# An antibody Fv against bacterial CutA

A tryptophan on a β-strand is the landmark of this site on CutA, a bacterial divalent-cation tolerance protein. The site also takes in several glutamates, a loop and parts of two helices.

Target sequence: MKIYLFLSTAGSEREGKKIARHLVEEGLAACVNIVPRISSFFFWEGKLAQEKEVLILGKAEGKKLNKIKGHIQSMHSYSLPEILFFKVDGGEKRYLRWVARKGGGKVQKRG

Starting Fv: VH: QVQLQQPGSELVRPGASVKLSCKASGYFHRRQDIHWVKQRPGQGLEWIGNILIIFRQINYNEKFKRKATLTVDTSSNTAYMELSSLTSEDSAVYFCTVGKSDYWGQGTSVTVSS VL: DVVMTQTPLSLPVSLGDQASISCRSSQSLDQKNGLPSLHWYLQKPGQSPKLLIYKASLRSSGVPDRFSGSGSGTDFTLKISRVEAEDLGVYFCSQNLQNVQTFGGGTKLEIK

Predicted starting complex, target first:
């Protein structure tokens, strides 16, 4: 059982929440946090740039990462979205087990 | 969210070139790409290519590789497509669109006429 | 290139009917991520195309839930559960597997 954090950014809170809802509803991520106001600083074309973005931070089982990447890429308004994975080296065991269970499959529905 | 402004029409002579513009109302995000699509009268849609702004990375439909040249000027927030060696078969409406075709310009009608 | 074939070419309907449009590709559009590289557009007369459905089944922003997409592999369907007047126009499917996009020939949704 390997648990990961994944990180992405979006240009708006509406977009970030849409992605987060989708990943949880599809059973790809156990939980996705939205930080609605971040400042991104970077050099672009020789100049220091700054833009306001939204941080997307989620928890999922490692076997879901390729699907998570593909779903974020598909839904994202950027053609080249930021998507990073961080392996979790440890944590509270019951929480990690919960992440593995929730990230392991879709929510079952009658019908 | 982003509006794309294209000239309504261009009248050009055979053998000439034309440079079509696509101006964003705000700015093009560096992580977006811009696509160009051709539609001849009474016909379907043909994808010409795209340009990924951050790297100026271009993918062309092979059919258009010798016909079209895509560029972007981030200082003016304008994407360009230059069509060369124009013939009557290049008479069409040309659309620009941002990202995954979420926003489309209104199109430029190019007429190649003697 | 991946060839996209739409049927029917013309689909006459009455307002309120259910409509169904088929799109078939010359090769599988499935991807490892479970999201096929198949998209649907509506173009009304004198207008630019508008994205309705992407990745076979995901609705674009602002698209009513009476539009639904389904399918996998080479066979895809767009359904409109209750056709309204603003739904009339030409529907195109497209694929962009391997960063090369091609479109179907279109299906005209029109009043009987």
């Amino acid at each position: 059982m390997k648990i990961y954090l994944f990180l992405s950014t979006a240009g708006s809170e509406r977009e970030g929440k849409k992605i987060a809802r989708h990943l949880v509803e599809e059973g790809l991520a156990a939980c996705v946090n939205i930080v609605p106001r971040i400042s991104s600083f970077f050099f672009w074309e020789g100049k220091l740039a700054q833009e306001k973005e939204v941080l997307i931070l989620g928890k999922a089982e490692g076997k879901k990462l390729n699907k998570i990447k593909g779903h974020i890429q598909s839904m994202h308004s950027y053609s080249l979205p930021e998507i990073l994975f961080f392996k979790v080296d440890g944590g509270e065991k019951r929480y990690l087990r919960w992440v593995a269970r929730k990230g392991g499959g879709k929510v079952q529905k009658r019908g | 969210q982003v509006q794309l402004q294209q000239p309504g029409s261009e009248l050009v002579r055979p053998g000439a070139s034309v440079k079509l513009s696509c101006k964003a109302s705000g700015y093009f995000h560096r992580r977006q790409d811009i696509h160009w699509v051709k539609q001849r009268p009474g016909q379907g849609l043909e994808w010409i290519g795209n340009i990924l702004i951050i790297f100026r990375q271009i993918n062309y439909n092979e059919k258009f590789k010798r016909k079209a040249t895509l560029t972007v000027d981030t200082s003016s927030n304008t994407a360009y497509m230059e069509l060369s060696s124009l013939t009557s078969e290049d008479s069409a409406v040309y659309f620009c669109t941002v990202g995954k075709s979420d926003y489309w310009g209104q199109g430029t009608s190019v007429t190649v006429s003697s | 290139d991946v060839v996209m074939t739409q049927t029917p070419l013309s689909l006459p309907v009455s307002l309120g009917d259910q409509a169904s449009i088929s799109c078939r590709s010359s090769q599988s559009l499935d991807q490892k991520n479970g999201l096929p590289s198949l998209h649907w557009y509506l173009q009304k007369p004198g207008q630019s195309p508008k994205l309705l459905i992407y990745k076979a089944s995901l609705r674009s922003s602002g698209v009513p839930d009476r539009f639904s997409g389904s399918g996998s592999g080479t066979d895809f369907t767009l359904k409109i559960s209750r056709v309204e007047a603003e739904d009339l126009g030409v529907y195109f499917c497209s694929q962009n597997l391997q960063n090369v996009q091609t479109f179907g020939g279109g299906t005209k949704l029109e009043i009987k």

All structures here are computed, so every effect on binding is a prediction rather than a measurement. Binder residues carry H: (heavy chain) or L: (light chain), and target residues have no prefix. Numbering is sequential along each chain.

## Trial 1: arginine in place of H:Asp102

Arginine here is predicted to help binding, and the design becomes the running best. The CDR-H3 aspartate has no lasting contact, whereas arginine hydrogen-bonds to the Met75 backbone. Its length and donor groups probably suit a carbonyl at the helix end.

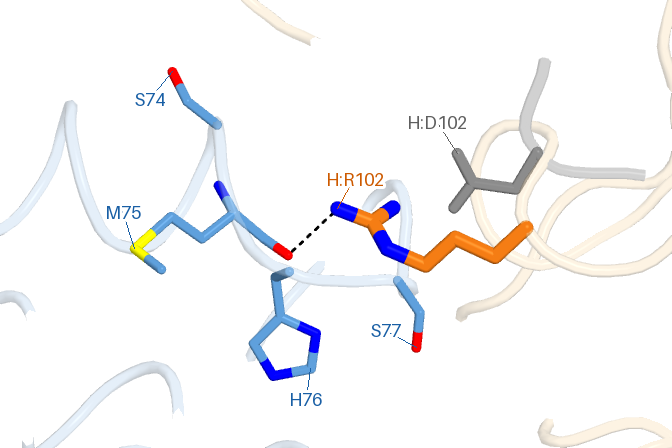
Arginine (orange) in place of H:Asp102 (gray), with target residues Ser74 to Ser77 (blue). Only one of the repeated predictions is pictured each time, with dashes for its possible hydrogen bonds; only those that persist from model to model count as bonds in the text.

## Trial 2: proline in place of H:Arg30

Proline leaves the Fv a weaker predicted binder and is dropped. Like arginine, it lies against Phe42 and Trp44, but the salt bridge and backbone hydrogen bond to Glu51 disappear. Neighboring H:Arg31 also loses its bridge to Glu82, suggesting that proline's rigid backbone disturbs CDR-H1.

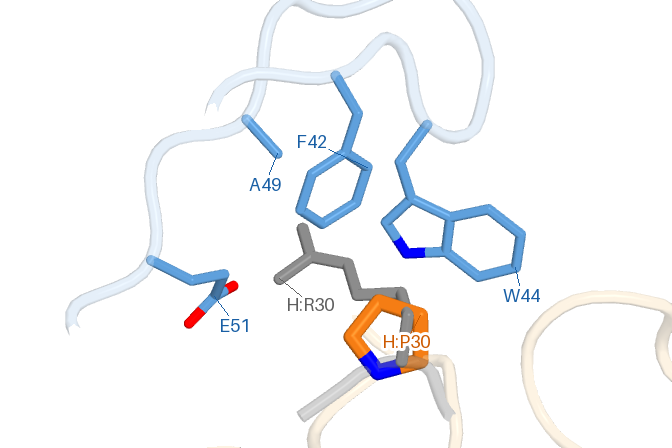
Proline in place of H:Arg30, with Phe42, Trp44 and Glu51.

## Trial 3: alanine in place of L:Ser60

CDR-L2 takes an alanine, with no net effect on predicted binding, so the running best stands. Either residue only grazes Lys18, and the hydroxyl appears dispensable.

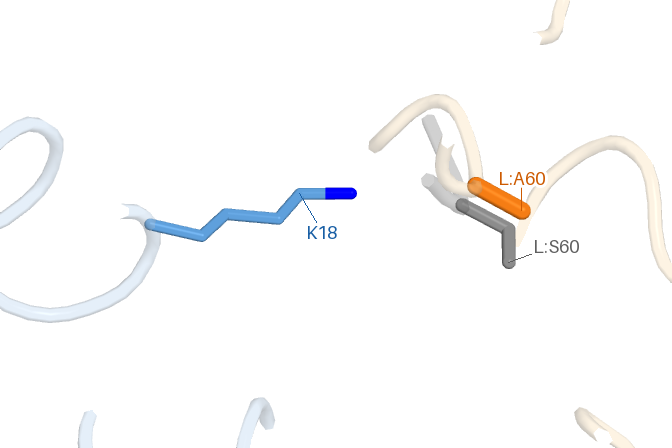
Alanine in place of L:Ser60, with Lys18.

## Trial 4: phenylalanine in place of H:Asp33

When this phenylalanine is modeled, the complex is greatly destabilized, so aspartate stays. The new residue keeps contact with Ser79 and adds a backbone hydrogen bond to it. However, H:Tyr27 loses Glu51 and Lys52, and H:Arg30's neighbor H:His29 exchanges packing for a hydrogen bond at Glu51. The bulky ring may displace CDR-H1, though the contacts hardly explain so large a loss.

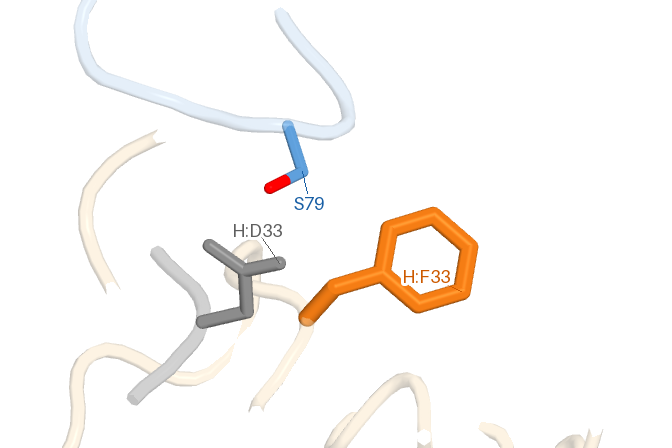
Phenylalanine in place of H:Asp33, with Ser79.

## Trial 5: tyrosine in place of L:Asn33

The tyrosine substitution enhances predicted affinity and joins the running best. This CDR-L1 position gives up hydrogen bonds to Ser74 and the Gly70 backbone to rest against Asn66 and Lys67, while L:Leu35 gains a backbone hydrogen bond to Ser74. The ring plausibly covers helix surface beyond asparagine's reach.

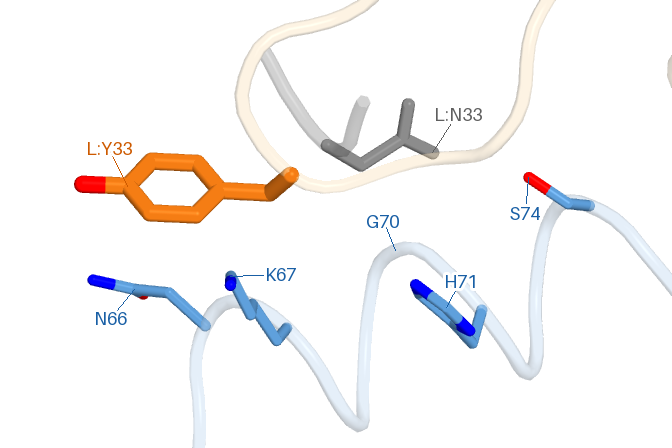
Tyrosine in place of L:Asn33, with Asn66, Lys67, Gly70 and Ser74.

## Trial 6: glycine in place of L:Ser61

Glycine looks binding-neutral in the model and is not kept. Serine's hydrogen bond from CDR-L2 to Arg14 gives way to a faint contact with Lys18. That bond probably adds little, as is common where water can substitute.

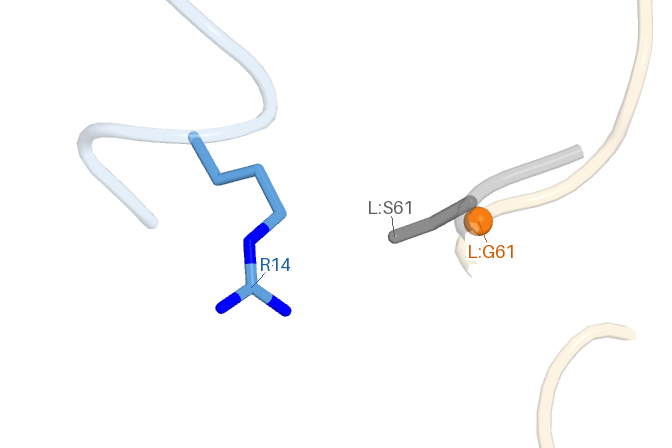
Glycine in place of L:Ser61, with Arg14.

## Trial 7: proline in place of H:Phe28, asparagine in place of L:Leu35, alanine in place of L:Tyr54

Together these mutations are predicted to hurt binding severely, and all are discarded. L:Asn35 only skims His71 and Ser74, where leucine sits snugly, and L:Ala54 loses the framework tyrosine's contact with Met75. H:Pro28 touches more than phenylalanine does, meeting Gly11, Glu51 and Tyr78, but H:His29 loses its packing and H:Arg31 its backbone bond to Leu80. The damage could come from either chain.

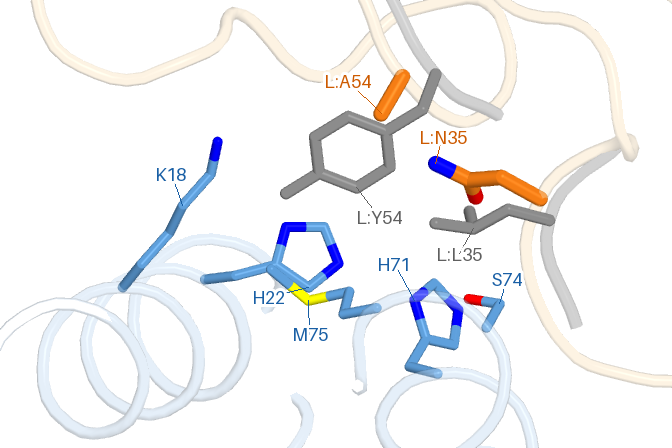
Asparagine in place of L:Leu35 and alanine in place of L:Tyr54, with His71, Ser74 and Met75.

## Trial 8: lysine in place of H:Tyr27, valine in place of H:Ile53, lysine in place of H:Arg102

This set leaves the Fv a weaker predicted binder, and the running best is unchanged. H:Lys27 loses tyrosine's contacts with Glu51 and Lys52, while H:Val53 preserves the contact with Trp44. H:Lys102 gives up Met75 and Ser77 and sits near the similarly charged Arg14. Both lysines are plausible culprits, but neither is tested alone.

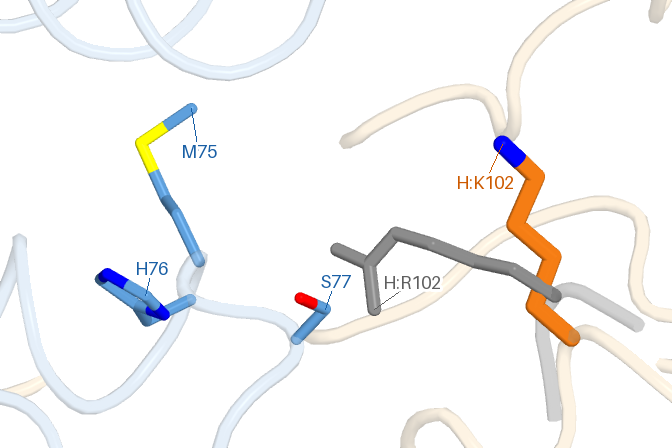
Lysine in place of H:Arg102, with Met75, His76 and Ser77.

## Trial 9: serine in place of H:Gln32, threonine in place of H:Ile58, glutamate in place of L:Gln31

The binder takes these mutations together, and predicted binding improves, so all enter the running best. H:Ser32 touches Tyr78 as glutamine does, and neither H:Thr58 nor L:Glu31 holds a target contact. Elsewhere, H:Tyr27 settles against Ser77, hydrogen-bonding to its side chain and backbone. CDR-H1 may be better seated, but no single mutation can be credited.

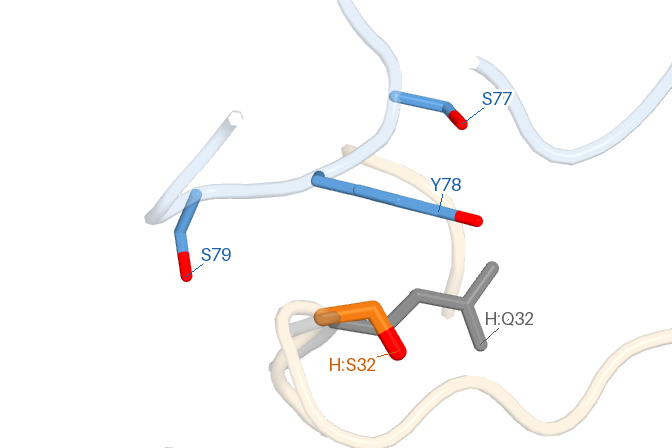
Serine in place of H:Gln32, with Ser77, Tyr78 and Ser79.

## Trial 10: tryptophan in place of H:Ile54

When tryptophan is modeled here, the complex is about as stable, and isoleucine stays. This CDR-H2 position trades a backbone hydrogen bond to Trp44 for nonpolar contact with Leu80, changes that may roughly cancel.

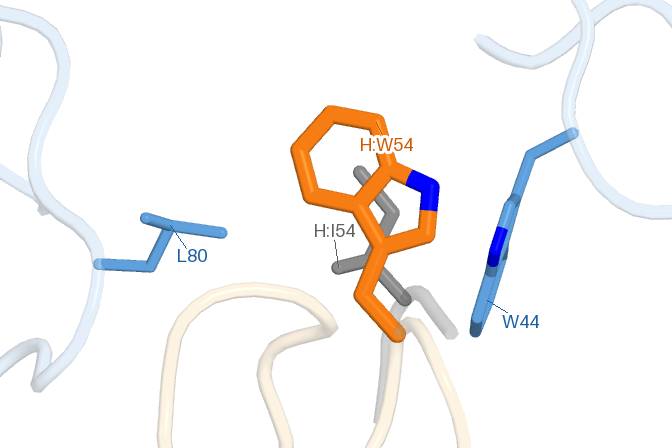
Tryptophan in place of H:Ile54, with Trp44 and Leu80.

## Trial 11: valine in place of H:Ile54

The valine substitution is neutral for predicted affinity and is not adopted. It loses the backbone bond and only brushes Trp44 and Leu80. With larger and smaller residues both tolerated, hydrophobic bulk here seems unimportant.

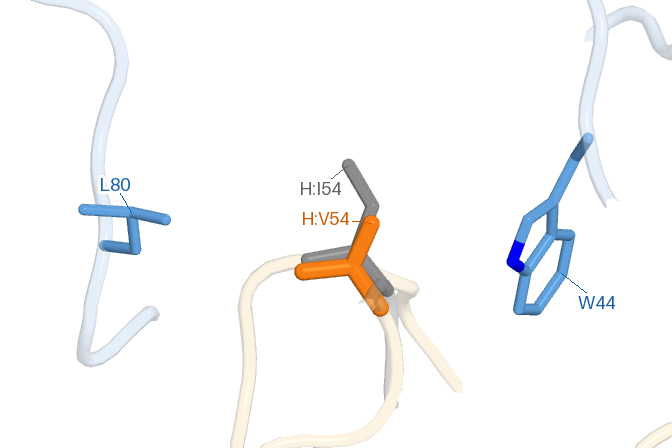
Valine in place of H:Ile54, with Trp44 and Leu80.

## Trial 12: tyrosine in place of H:Arg30

Tyrosine seems binding-neutral in the model, so arginine remains. The ring keeps Phe42 and Trp44 but loses both links to Glu51. Proline loses the same links and fares worse, which points to its backbone constraint or smaller surface more than the missing charge.

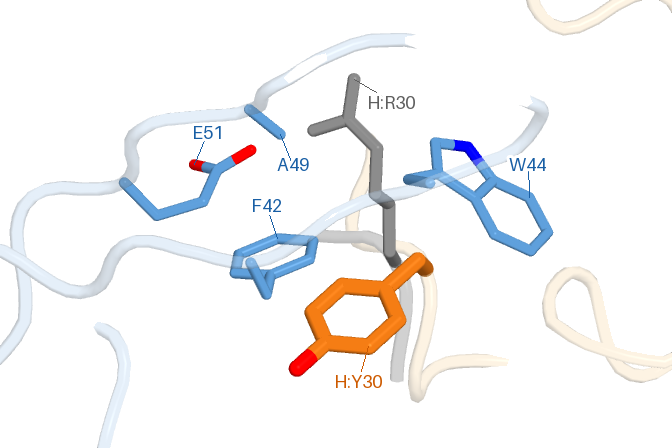
Tyrosine in place of H:Arg30, with Phe42, Trp44 and Glu51.

## Trial 13: tryptophan in place of H:Arg56

This tryptophan is predicted to hurt binding and is dropped. The salt bridge from CDR-H2 to Glu45 becomes a glancing contact, and H:Tyr27 lets go of Ser77. The large ring apparently offers too little packing to repay what is lost.

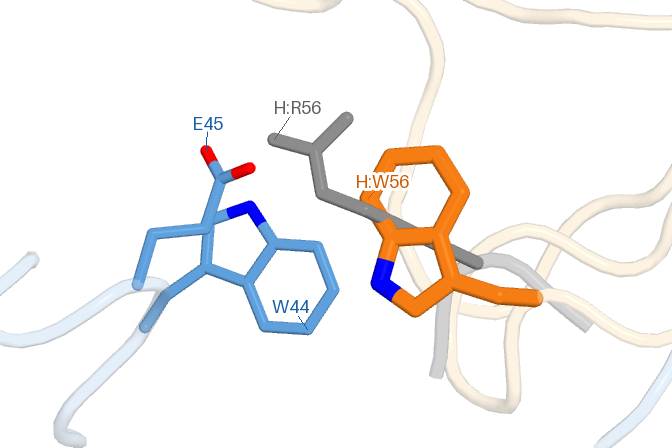
Tryptophan in place of H:Arg56, with Trp44 and Glu45.

## Trial 14: tyrosine in place of H:Arg31

Tyrosine here leaves a weaker predicted binder and is not kept. It preserves the packing against Tyr78 and Leu80 and the backbone pairing with Ser79 and Leu80. It lacks arginine's salt bridges to Glu53 and Glu82 and hydrogen bond to Thr9, so this acidic spot probably favors a positive charge.

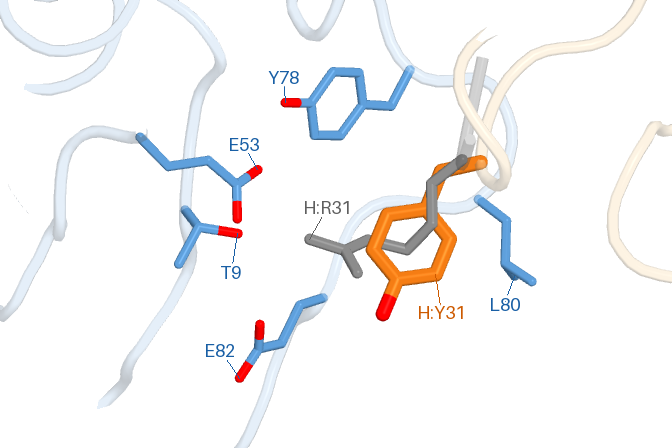
Tyrosine in place of H:Arg31, with Thr9, Glu53, Tyr78, Leu80 and Glu82.

## Trial 15: aspartate in place of H:Ser32, glycine in place of L:Leu35, glutamate in place of L:Ser60

These mutations go in together, and predicted binding is greatly impaired, so none is retained. H:Asp32 adds a hydrogen bond to the Ser79 backbone and L:Glu60 a salt bridge to Lys18, but L:Gly35 loses leucine's hold on His71 and Ser74. As in trial 7, removing that leucine accompanies a large loss, though neither trial isolates it.

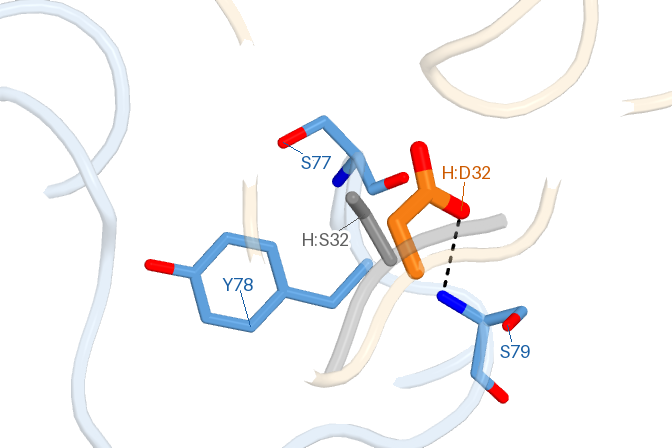
Aspartate in place of H:Ser32, with Ser77, Tyr78 and Ser79.

## Trial 16: arginine in place of H:Lys100

When arginine is modeled here, the complex is essentially unaffected, and lysine stays. Both reach from CDR-H3 to the backbones of Gln73 and His76, although only lysine also bonds to that of Tyr78. Either positive donor seems to satisfy these carbonyls.

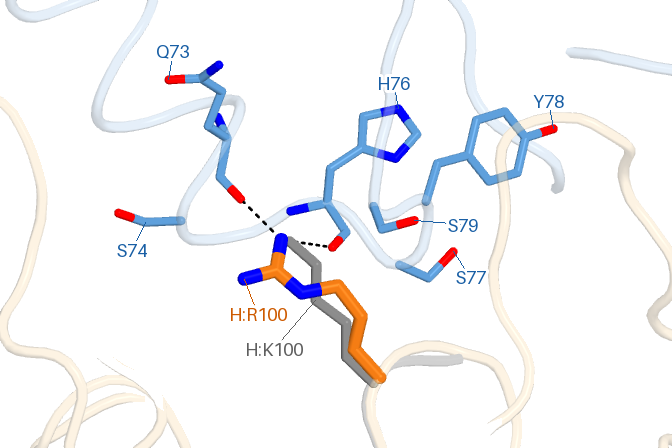
Arginine in place of H:Lys100, with Gln73, His76, Ser77 and Tyr78.

## Trial 17: phenylalanine in place of H:Arg56

The phenylalanine substitution is neutral for predicted affinity, and the running best stands. The Glu45 salt bridge goes, but this ring, unlike tryptophan, nestles against Trp44 and Glu45. Close packing can apparently make up for the charge pair.

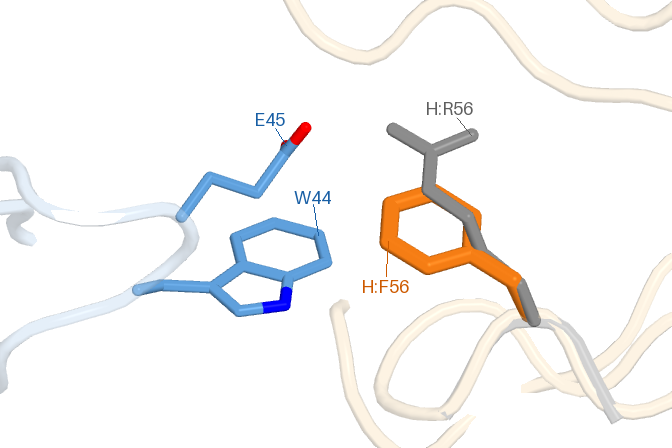
Phenylalanine in place of H:Arg56, with Trp44 and Glu45.

## The resulting design

The overall best is the trial 9 design, carrying H:Ser32, H:Thr58, H:Arg102, L:Glu31 and L:Tyr33. It is predicted to bind far better than the start, with a confidently modeled interface.

Final Fv: VH: QVQLQQPGSELVRPGASVKLSCKASGYFHRRSDIHWVKQRPGQGLEWIGNILIIFRQTNYNEKFKRKATLTVDTSSNTAYMELSSLTSEDSAVYFCTVGKSRYWGQGTSVTVSS VL: DVVMTQTPLSLPVSLGDQASISCRSSQSLDEKYGLPSLHWYLQKPGQSPKLLIYKASLRSSGVPDRFSGSGSGTDFTLKISRVEAEDLGVYFCSQNLQNVQTFGGGTKLEIK

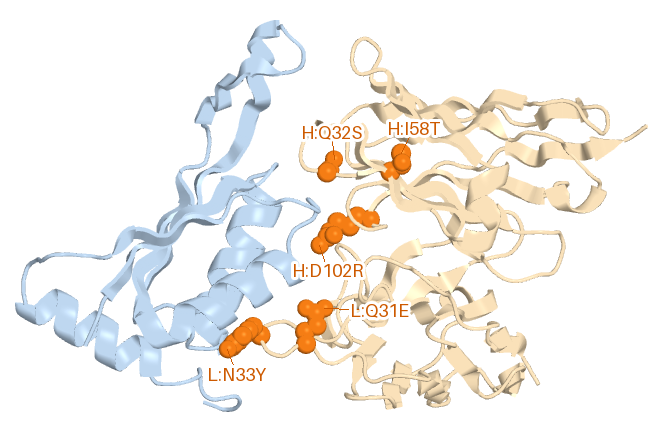
The final complex, with CutA pale blue, the Fv pale orange and side chains that differ from the start as orange spheres.

## What CutA wants from a binder

The predictions favor long, positive side chains around the target loop: H:Arg31 for Glu53 and Glu82, lysine or arginine at H:100 for backbone carbonyls, and H:Arg102 for the helix end at Met75. Along that helix they favor packing by L:Tyr33 and probably L:Leu35.

Near Trp44, fit appears to matter more than charge. Arginine or tyrosine serves at H:30, arginine or phenylalanine at H:56, and hydrophobic residues of varied size at H:54.

The predictions disfavor proline at H:30, tyrosine at H:31, phenylalanine at H:33 and tryptophan at H:56. Less certainly, they disfavor small or polar residues at L:35, even when new contacts form elsewhere.